# Side-chain substitutions in an antibody against a PilZ domain-containing protein

The target, a PilZ domain-containing protein from Legionellales: MNGGVMTEKPQLINCSFPNEASLYMAYMPFVKGGGLFIRTQHVYSLGQSLELSVKLLNENEPYLVTGKIVWITPKGAQGNKPPGVGIQFTGENSRYLCNKIETYLAGMLKSCQVTDTI

The starting antibody Fv: VH: QVQLQQSGPRLVRPSQTLSLTCAISGDSITRQFALWSWIRQSPSRGLEWLGRTYYTSEWKNDYAVSVKSRITVNPDTSRNQFTLQLNSVTPEDTALYYCARALFYPGGGTGTFDYWGQGTLVTVSS VL: QSALTQPASVSGSPGQSITISCTGTSSDVGKYFFVSWYQQHPDKAPKVLLYENSKRPSGVSSRFSGSKSGNTASLTISGLQAEDQADYHCSSHFKFRNPVFGGGTKLTVL

This is the structural model for those sequences.
């Protein structure tokens, strides 16, 4: 018996952030390399690798990056938290996407001068 | 059930270092997105957030601008505790000091201080 | 650092409803900020009453409710009871900013 199943293509998550407010709520700058929280009812595992297709604001093309599940909010989590997953950006494109997001949010972060992610 | 137990000296001389410890039971100091914080309270200033330490992919700190040059908050993972050090204290640092936990939830609001230590009244005087 | 504005004191009679305000700017209490409320009895540590503007932790009475409109958050206590006499603090949380507290409100139950 050949001993294995070929590795399946990582799952792709499509997400869209049409304005700075939605991007702000989703963005996780405190994670190394940056990340996004994606609302979903789909079940994932911590450490699972996947692909993200991220549409930012009014840009015509989405950004394709790899990511890793680093957080899970399950259905029925206390406090009525929306179910979803926190995804750390990984791979070569992560720095570019992180820089794009931070550029869009720069005005919000600067106006909130008390907190810095130093 | 999470409990935060404070310890440390209650009298400190001016120009010396104020040092307090917060021991954690019922949770781990390495809990992802837990923000282990120090807050003080005085009649003139009310509640004042001082700083925090937290672990995501590495240990990070944030400090209030008013004390940033004098404060250090350190985790001690082997003892499941964290410390406050405030250097070069003056009588204006006399306050009731609390440690507190805040949880940050990805995709949600920032952390609320859901567990507090019992408080330590620190007097800075000659 | 900016402080949130709360009334220094409020009072009410048992059974009445009272509201405590917490006002900041768009940089403190605006659209992207979450407000928390804490109750503090004398010689005790603060205890969380509300988080994320209006959510109650398990074990907190439904007599405590919260709202936020514009740059003002409000804590409402209905069916006032003697044990509600305490100090009440608001705080404002921005995802990447350090939290800030209001000056506190002393509630007296007459």
């Amino acid at each position: 018996m050949n001993g294995g199943v070929m590795t399946e293509k990582p799952q792709l998550i499509n997400c869209s952030f049409p304005n700075e407010a939605s991007l702000y709520m989703a963005y996780m700058p405190f994670v190394k390399g940056g990340g996004l929280f994606i609302r979903t009812q789909h079940v994932y595992s911590l450490g699972q690798s996947l692909e993200l297709s991220v549409k930012l604001l009014n840009e015509n093309e989405p950004y394709l990056v790899t990511g890793k599940i680093v957080w899970i909010t399950p259905k029925g989590a206390q406090g009525n938290k929306p179910p979803g997953v926190g995804i750390q950006f990984t791979g070569e494109n992560s720095r570019y996407l992180c820089n794009k997001i931070e550029t869009y949010l720069a005005g919000m972060l600067k106006s909130c001068q008390v907190t810095d992610t130093i | 059930q999470v409990q935060l137990q404070q310890s440390g000296p209650r009298l400190v001389r001016p120009s010396q270092t104020l040092s307090l410890t917060c021991a954690i039971s019922g949770d781990s100091i390495t809990r992802q997105f837990a923000l282990w914080s120090w807050i003080r309270q005085s009649p003139s200033r009310g509640l004042e957030w001082l700083g925090r330490t937290y672990y995501t992919s590495e240990w990070k700190n944030d400090y209030a601008v008013s004390v940033k040059s004098r404060i250090t908050v350190n985790p001690d993972t082997s003892r499941n505790q964290f410390t406050l050090q405030l250097n070069s204290v003056t009588p204006e640092d006399t306050a009731l000091y609390y440690c507190a936990r805040a949880l940050f939830y990805p995709g949600g609001g920032t952390g609320t201080f859901d567990y507090w230590g019992q408080g330590t009244l620190v007097t800075v005087s000659s | 650092q900016s402080a949130l504005t709360q009334p220094a004191s409020v009072s009410g009679s048992p059974g009445q409803s009272i509201t405590i305000s917490c006002t900041g700017t768009s940089s403190d209490v605006g659209k992207y900020f979450f407000v928390s409320w804490y109750q503090q009895h004398p010689d005790k540590a603060p205890k969380v009453l509300l988080y994320e503007n209006s959510k109650r932790p398990s074990g907190v009475s439904s007599r405590f409710s919260g709202s936020k409109s514009g740059n003002t958050a409000s804590l409402t206590i209905s069916g006032l009871q003697a044990e509600d006499q305490a100090d009440y603090h608001c705080s404002s949380h921005f995802k990447f900013r350090n939290p800030v507290f209001g000056g506190g409100t002393k509630l007296t139950v007459l």

Antibody residues are marked HC (heavy chain) or LC (light chain), and numbering runs sequentially along each chain. Every complex here is a computed model, and every binding outcome is a prediction drawn from those models.

The site has two neighboring parts. The heavy chain covers target loop residues M28, F30 and V31 and strand residues F37 and W71. The light chain lies against a helical surface bearing target A21, Y24, M25, M108 and L109. Each mutant is built from and compared with the template, the best design so far.

## LC F34->W

LC F34, in CDR-L1, only grazes target M25. With tryptophan here, the mutant scores level with the template and is set aside.

The larger ring rests against target M25. Elsewhere, LC S26 gains a hydrogen bond to the backbone of target C112, while HC T56 loses one to that of target F30. These changes may offset each other.

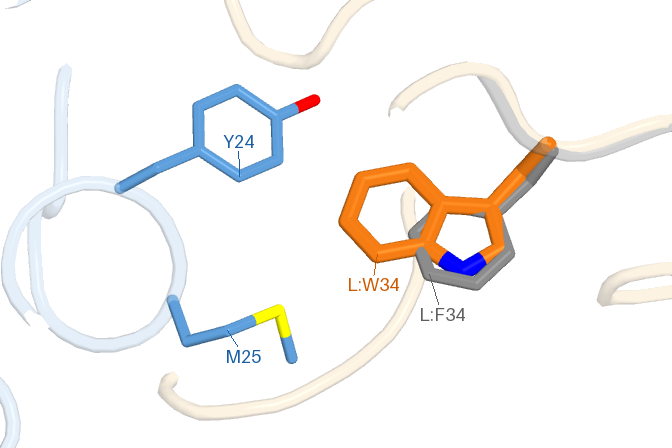
LC F34->W near target Y24 and M25, with the old binder laid onto the new pose (old side chain gray, new orange, target residues blue). Each close-up shows one of several predicted models, with close polar atoms joined by dashes; the text follows the consensus of the predictions, so the two can differ.

## HC G111->T + LC K95->I

HC G111, in CDR-H3, has no consistent target contact. LC K95, in CDR-L3, lies against target Y24, hydrogen-bonds to it through its own backbone, and also bonds to the backbone of target M25. The double mutant scores far above the template and replaces it.

LC I95 contacts target Y24, P29 and F30, HC T111 brushes target F30, and the HC G109 backbone gains a hydrogen bond to target Y24. A branched hydrocarbon plausibly suits these rings better than a charged lysine, although neither substitution can be credited separately.

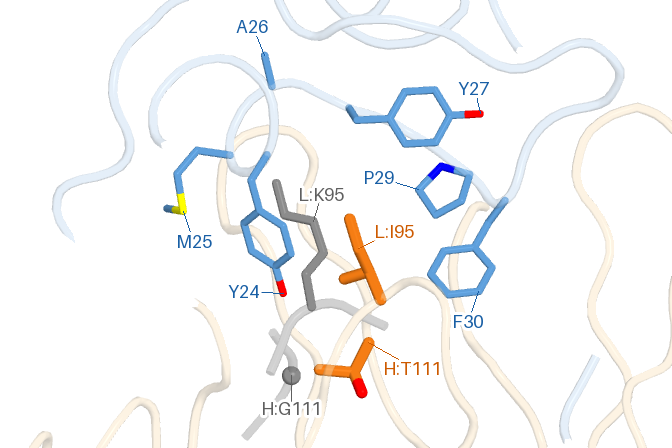
LC K95->I + HC G111->T beside the target stretch from Y24 to F30.

## HC F33->Y + HC P106->W

HC F33, in CDR-H1, touches target F30, V31 and W71. HC P106, in CDR-H3, sits against target M28, F37 and W71. This pair scores far below the template.

The antibody cannot be placed reliably, so its new contacts are unknown. Both substitutions add bulk around target W71, which suggests crowding.

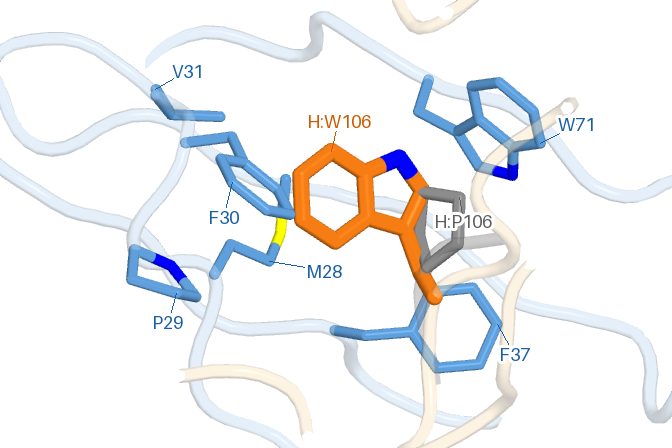
HC P106->W with target M28, F30, F37 and W71.

## HC S57->R

In the template, HC S57 of CDR-H2 makes only glancing contact with target K32 and Q88. Arginine scores below serine and is not kept.

Its positive charge ends up near target K68, and HC Q32 loses a hydrogen bond to the backbone of target V70. Repulsion between like charges is a likely cause.

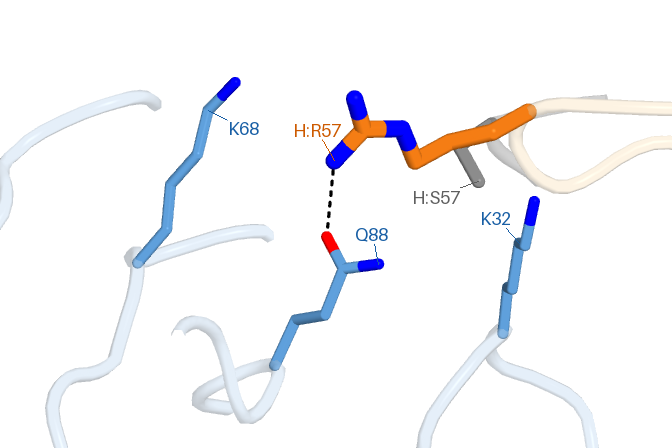
HC S57->R among target K32, K68 and Q88.

## HC P106->W + LC I95->F

HC P106 meets target M28, F37 and W71, while LC I95 meets target Y24, P29 and F30. With aromatic rings at both positions, the mutant scores far below the template.

No dependable binding geometry emerges. HC P106->W is a suspect because the earlier pair containing it behaves similarly, but both mutants carry a second substitution.

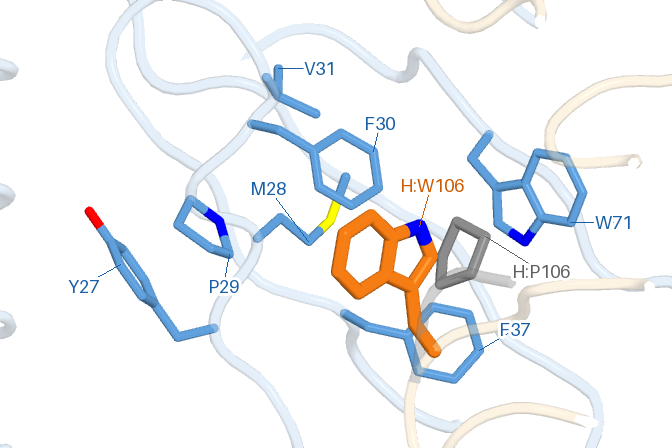
HC P106->W beside target Y27 to V31, F37 and W71.

## LC F33->S

LC F33, in CDR-L1, makes no lasting contact with the target. The serine mutant scores below the template, so phenylalanine stays.

Serine makes no lasting contact either, but the hydrogen bond between HC G109 and target Y24 disappears. The effect appears indirect: the ring may brace the neighboring antibody loops.

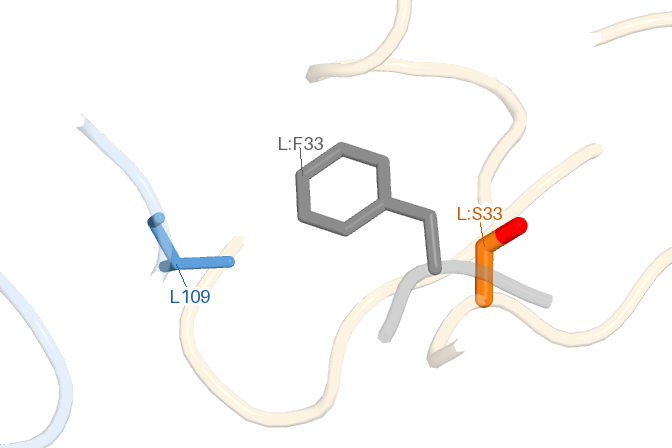
LC F33->S shown with target L109.

## HC E58->Y + HC F104->S

HC E58, in CDR-H2, lies against target K32, and HC F104, in CDR-H3, covers target M28 and F30. Together, the substitutions score far below the template.

HC Y58 still touches target K32, but HC S104 retains only target F30. The antibody shifts, gaining light-chain contacts with target Y27 and C112 while losing hydrogen bonds to target Y24 and V70. Removing a ring from a hydrophobic patch could be responsible, as could removing an acid beside a lysine.

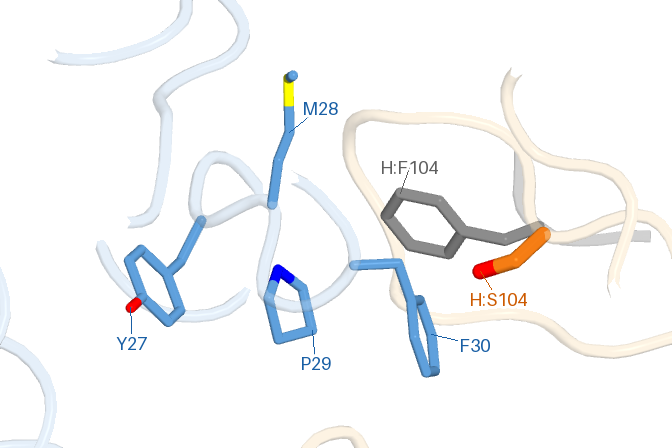
HC F104->S with target Y27, M28, P29 and F30.

## HC G108->E + LC N98->P

HC G108, in CDR-H3, skims target M25, and LC N98, in CDR-L3, touches target T117. The mutant scores about the same as the template, which is retained.

HC E108 reaches target K81, whereas LC P98 has no stable contact. The heavy chain gains packing against target M28 and P29 but loses its hydrogen bond to target V70. Gains and losses probably balance.

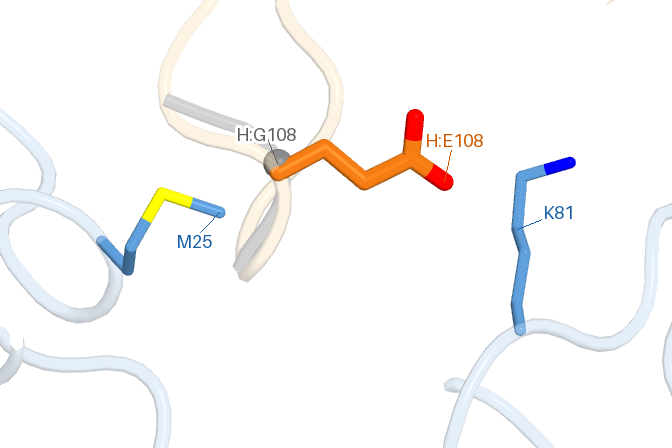
HC G108->E with target M25 and K81.

## LC Y32->T + LC F34->P

In CDR-L1, LC Y32 spans target A21, Y24 and M108, and its backbone hydrogen-bonds to target Y24. LC F34 rests on target M25. Replacing both gives a mutant that scores far below the template.

Its position on the target is uncertain. Losing two rings may strip away too much packing against the helices, and proline may also distort the loop.

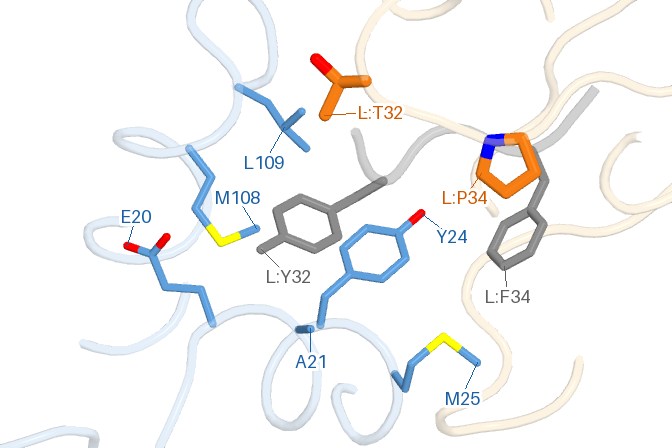
LC Y32->T + LC F34->P laid onto the earlier design's pose, with target A21, Y24, M25 and M108.

## LC F96->L

LC F96, in CDR-L3, contacts target Y27, P29 and L105. Leucine scores above phenylalanine, and this mutant becomes the template.

LC L96 keeps target Y27 and L105 and gives up P29. The contacts alone do not explain the gain, though a smaller hydrophobic side chain may fit more easily between loop and helix.

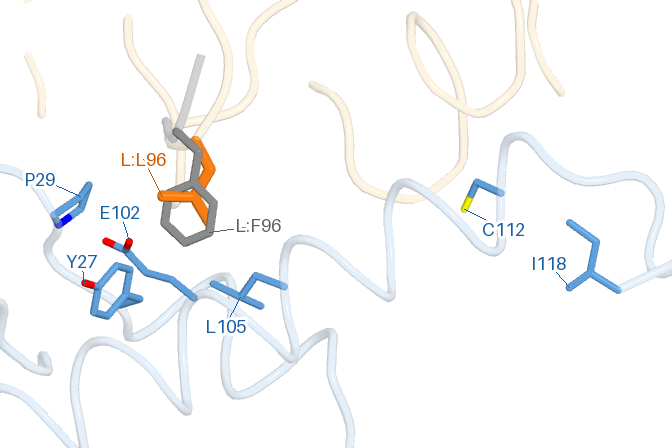
LC F96->L near target Y27, P29 and L105.

## LC S27->K

LC S27, in CDR-L1, touches target Q113. The lysine mutant scores on a par with the template and is not carried forward.

Lysine reaches target C112 as well as Q113. Extra contact from such a flexible side chain may be worth little.

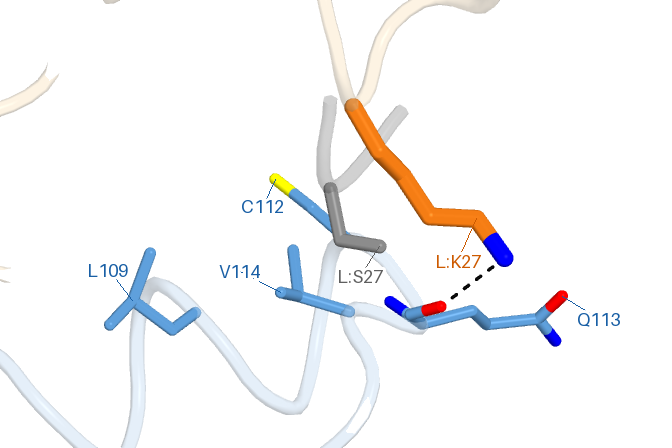
LC S27->K beside target C112 and Q113.

## LC F94->P

LC F94, in CDR-L3, lies against target Y24, M108 and L109. With proline here, the mutant scores above the template and takes its place.

Proline only brushes target Y24, but LC F33 now meets that tyrosine and LC R97 meets target L109. The gain comes despite LC K55 approaching the like-charged target K81. Proline may favor a useful loop shape while leaving room for neighbors to take over the packing.

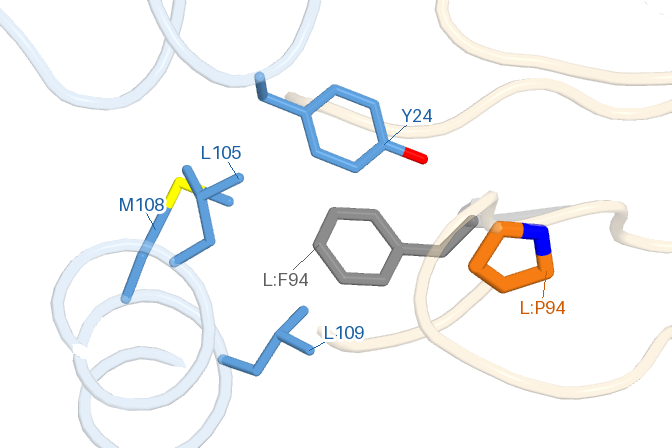
LC F94->P with target Y24, L105, M108 and L109.

## LC F34->P

LC F34 still contacts target M25, and this time it is replaced alone. The mutant scores roughly even with the template, which stays.

Proline loses that contact, while LC F33 picks up target M108. As tryptophan is also neutral here, the position seems tolerant. The earlier drop with LC Y32->T + LC F34->P therefore probably reflects the lost tyrosine or the combination, although the template has since changed.

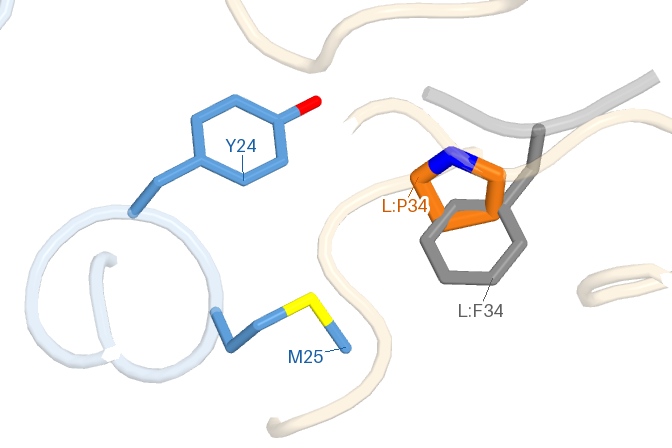
LC F34->P near target Y24 and M25.

## HC Y54->F + LC L96->Y

HC Y54, in CDR-H2, rests on target F30, and LC L96 now touches target Y27, L105 and L109. The pair scores far below the template.

HC F54 keeps its contact, while LC Y96 trades target Y27 for Y24. Among other changes, LC F33 loses target L109 and HC Y105 loses target T73. A ring that is too large at LC 96 would agree with leucine's advantage over phenylalanine, but the missing hydroxyl at HC 54 may also matter.

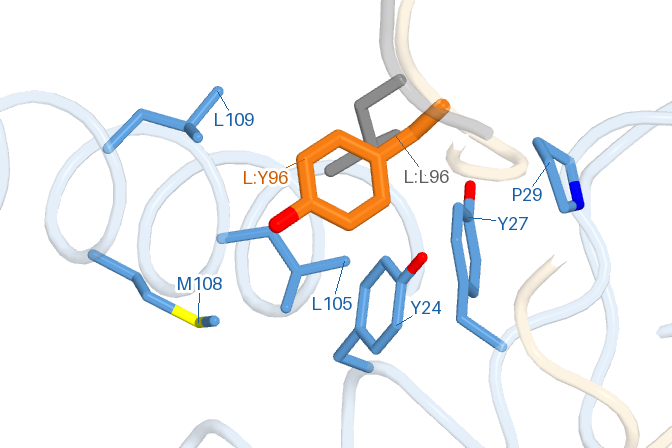
LC L96->Y among target Y24, Y27, L105 and L109.

## HC P106->W

HC P106, seated against target M28, F37 and W71, is now substituted alone. This mutant scores far below the template.

Tryptophan touches the same residues, but the antibody shifts. Although some new contacts form, HC F33 loses target F30, HC T56 loses target K32, and HC Y105 loses target T73. The large ring probably displaces the heavy chain, and the loop may also miss proline's rigidity. This substitution could account for the drops in both earlier pairs containing it.

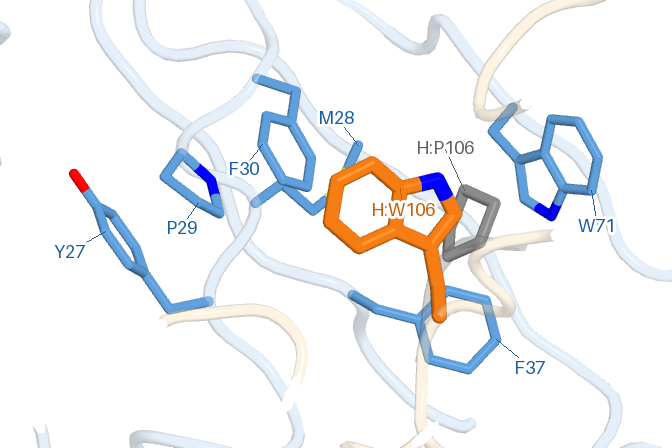
HC P106->W with target M28, F30, F37 and W71.

## The resulting design

The best design carries HC G111->T + LC F94->P + LC K95->I + LC F96->L. It scores far above the starting antibody, and its interface is predicted with confidence.

Its sequence: VH: QVQLQQSGPRLVRPSQTLSLTCAISGDSITRQFALWSWIRQSPSRGLEWLGRTYYTSEWKNDYAVSVKSRITVNPDTSRNQFTLQLNSVTPEDTALYYCARALFYPGGGTTTFDYWGQGTLVTVSS VL: QSALTQPASVSGSPGQSITISCTGTSSDVGKYFFVSWYQQHPDKAPKVLLYENSKRPSGVSSRFSGSKSGNTASLTISGLQAEDQADYHCSSHPILRNPVFGGGTKLTVL

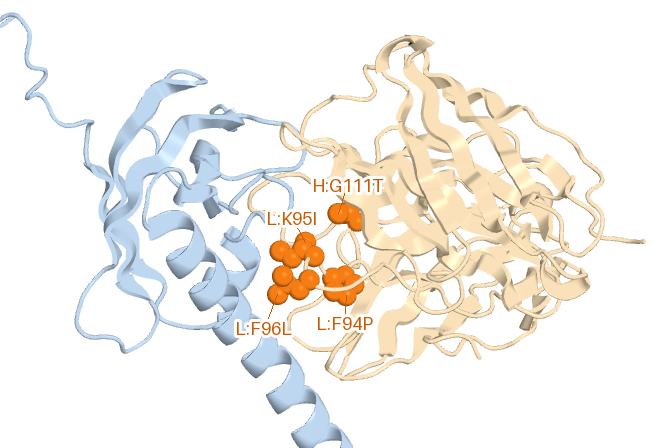
The whole final complex, with the target pale blue, the binder pale orange and the side chains that differ from the start as orange spheres.

## What this target wants from a binder

The predictions favor closely fitted hydrophobic packing across both parts of the site. In the heavy chain, aromatic HC F33, Y54 and F104 gather around target F30, HC Y105 covers target W71, and compact HC P106 fits against target M28, F37 and W71.

In the light chain, they favor proline at LC 94 and medium-sized aliphatic side chains at LC 95 and 96, facing target Y24, Y27, P29, L105 and L109. The support for LC I95 comes only together with HC T111. The rings of LC Y32 and F33 appear worth keeping, as does the hydrogen bond from the HC G109 backbone to target Y24, whereas LC 27 and 34 tolerate the single substitutions tried.

The predictions disfavor tryptophan at HC 106, a positive charge at HC 57 near target K68, and serine at LC 33. Less directly, they argue against large rings at LC 96 and against removing the ring at HC 104.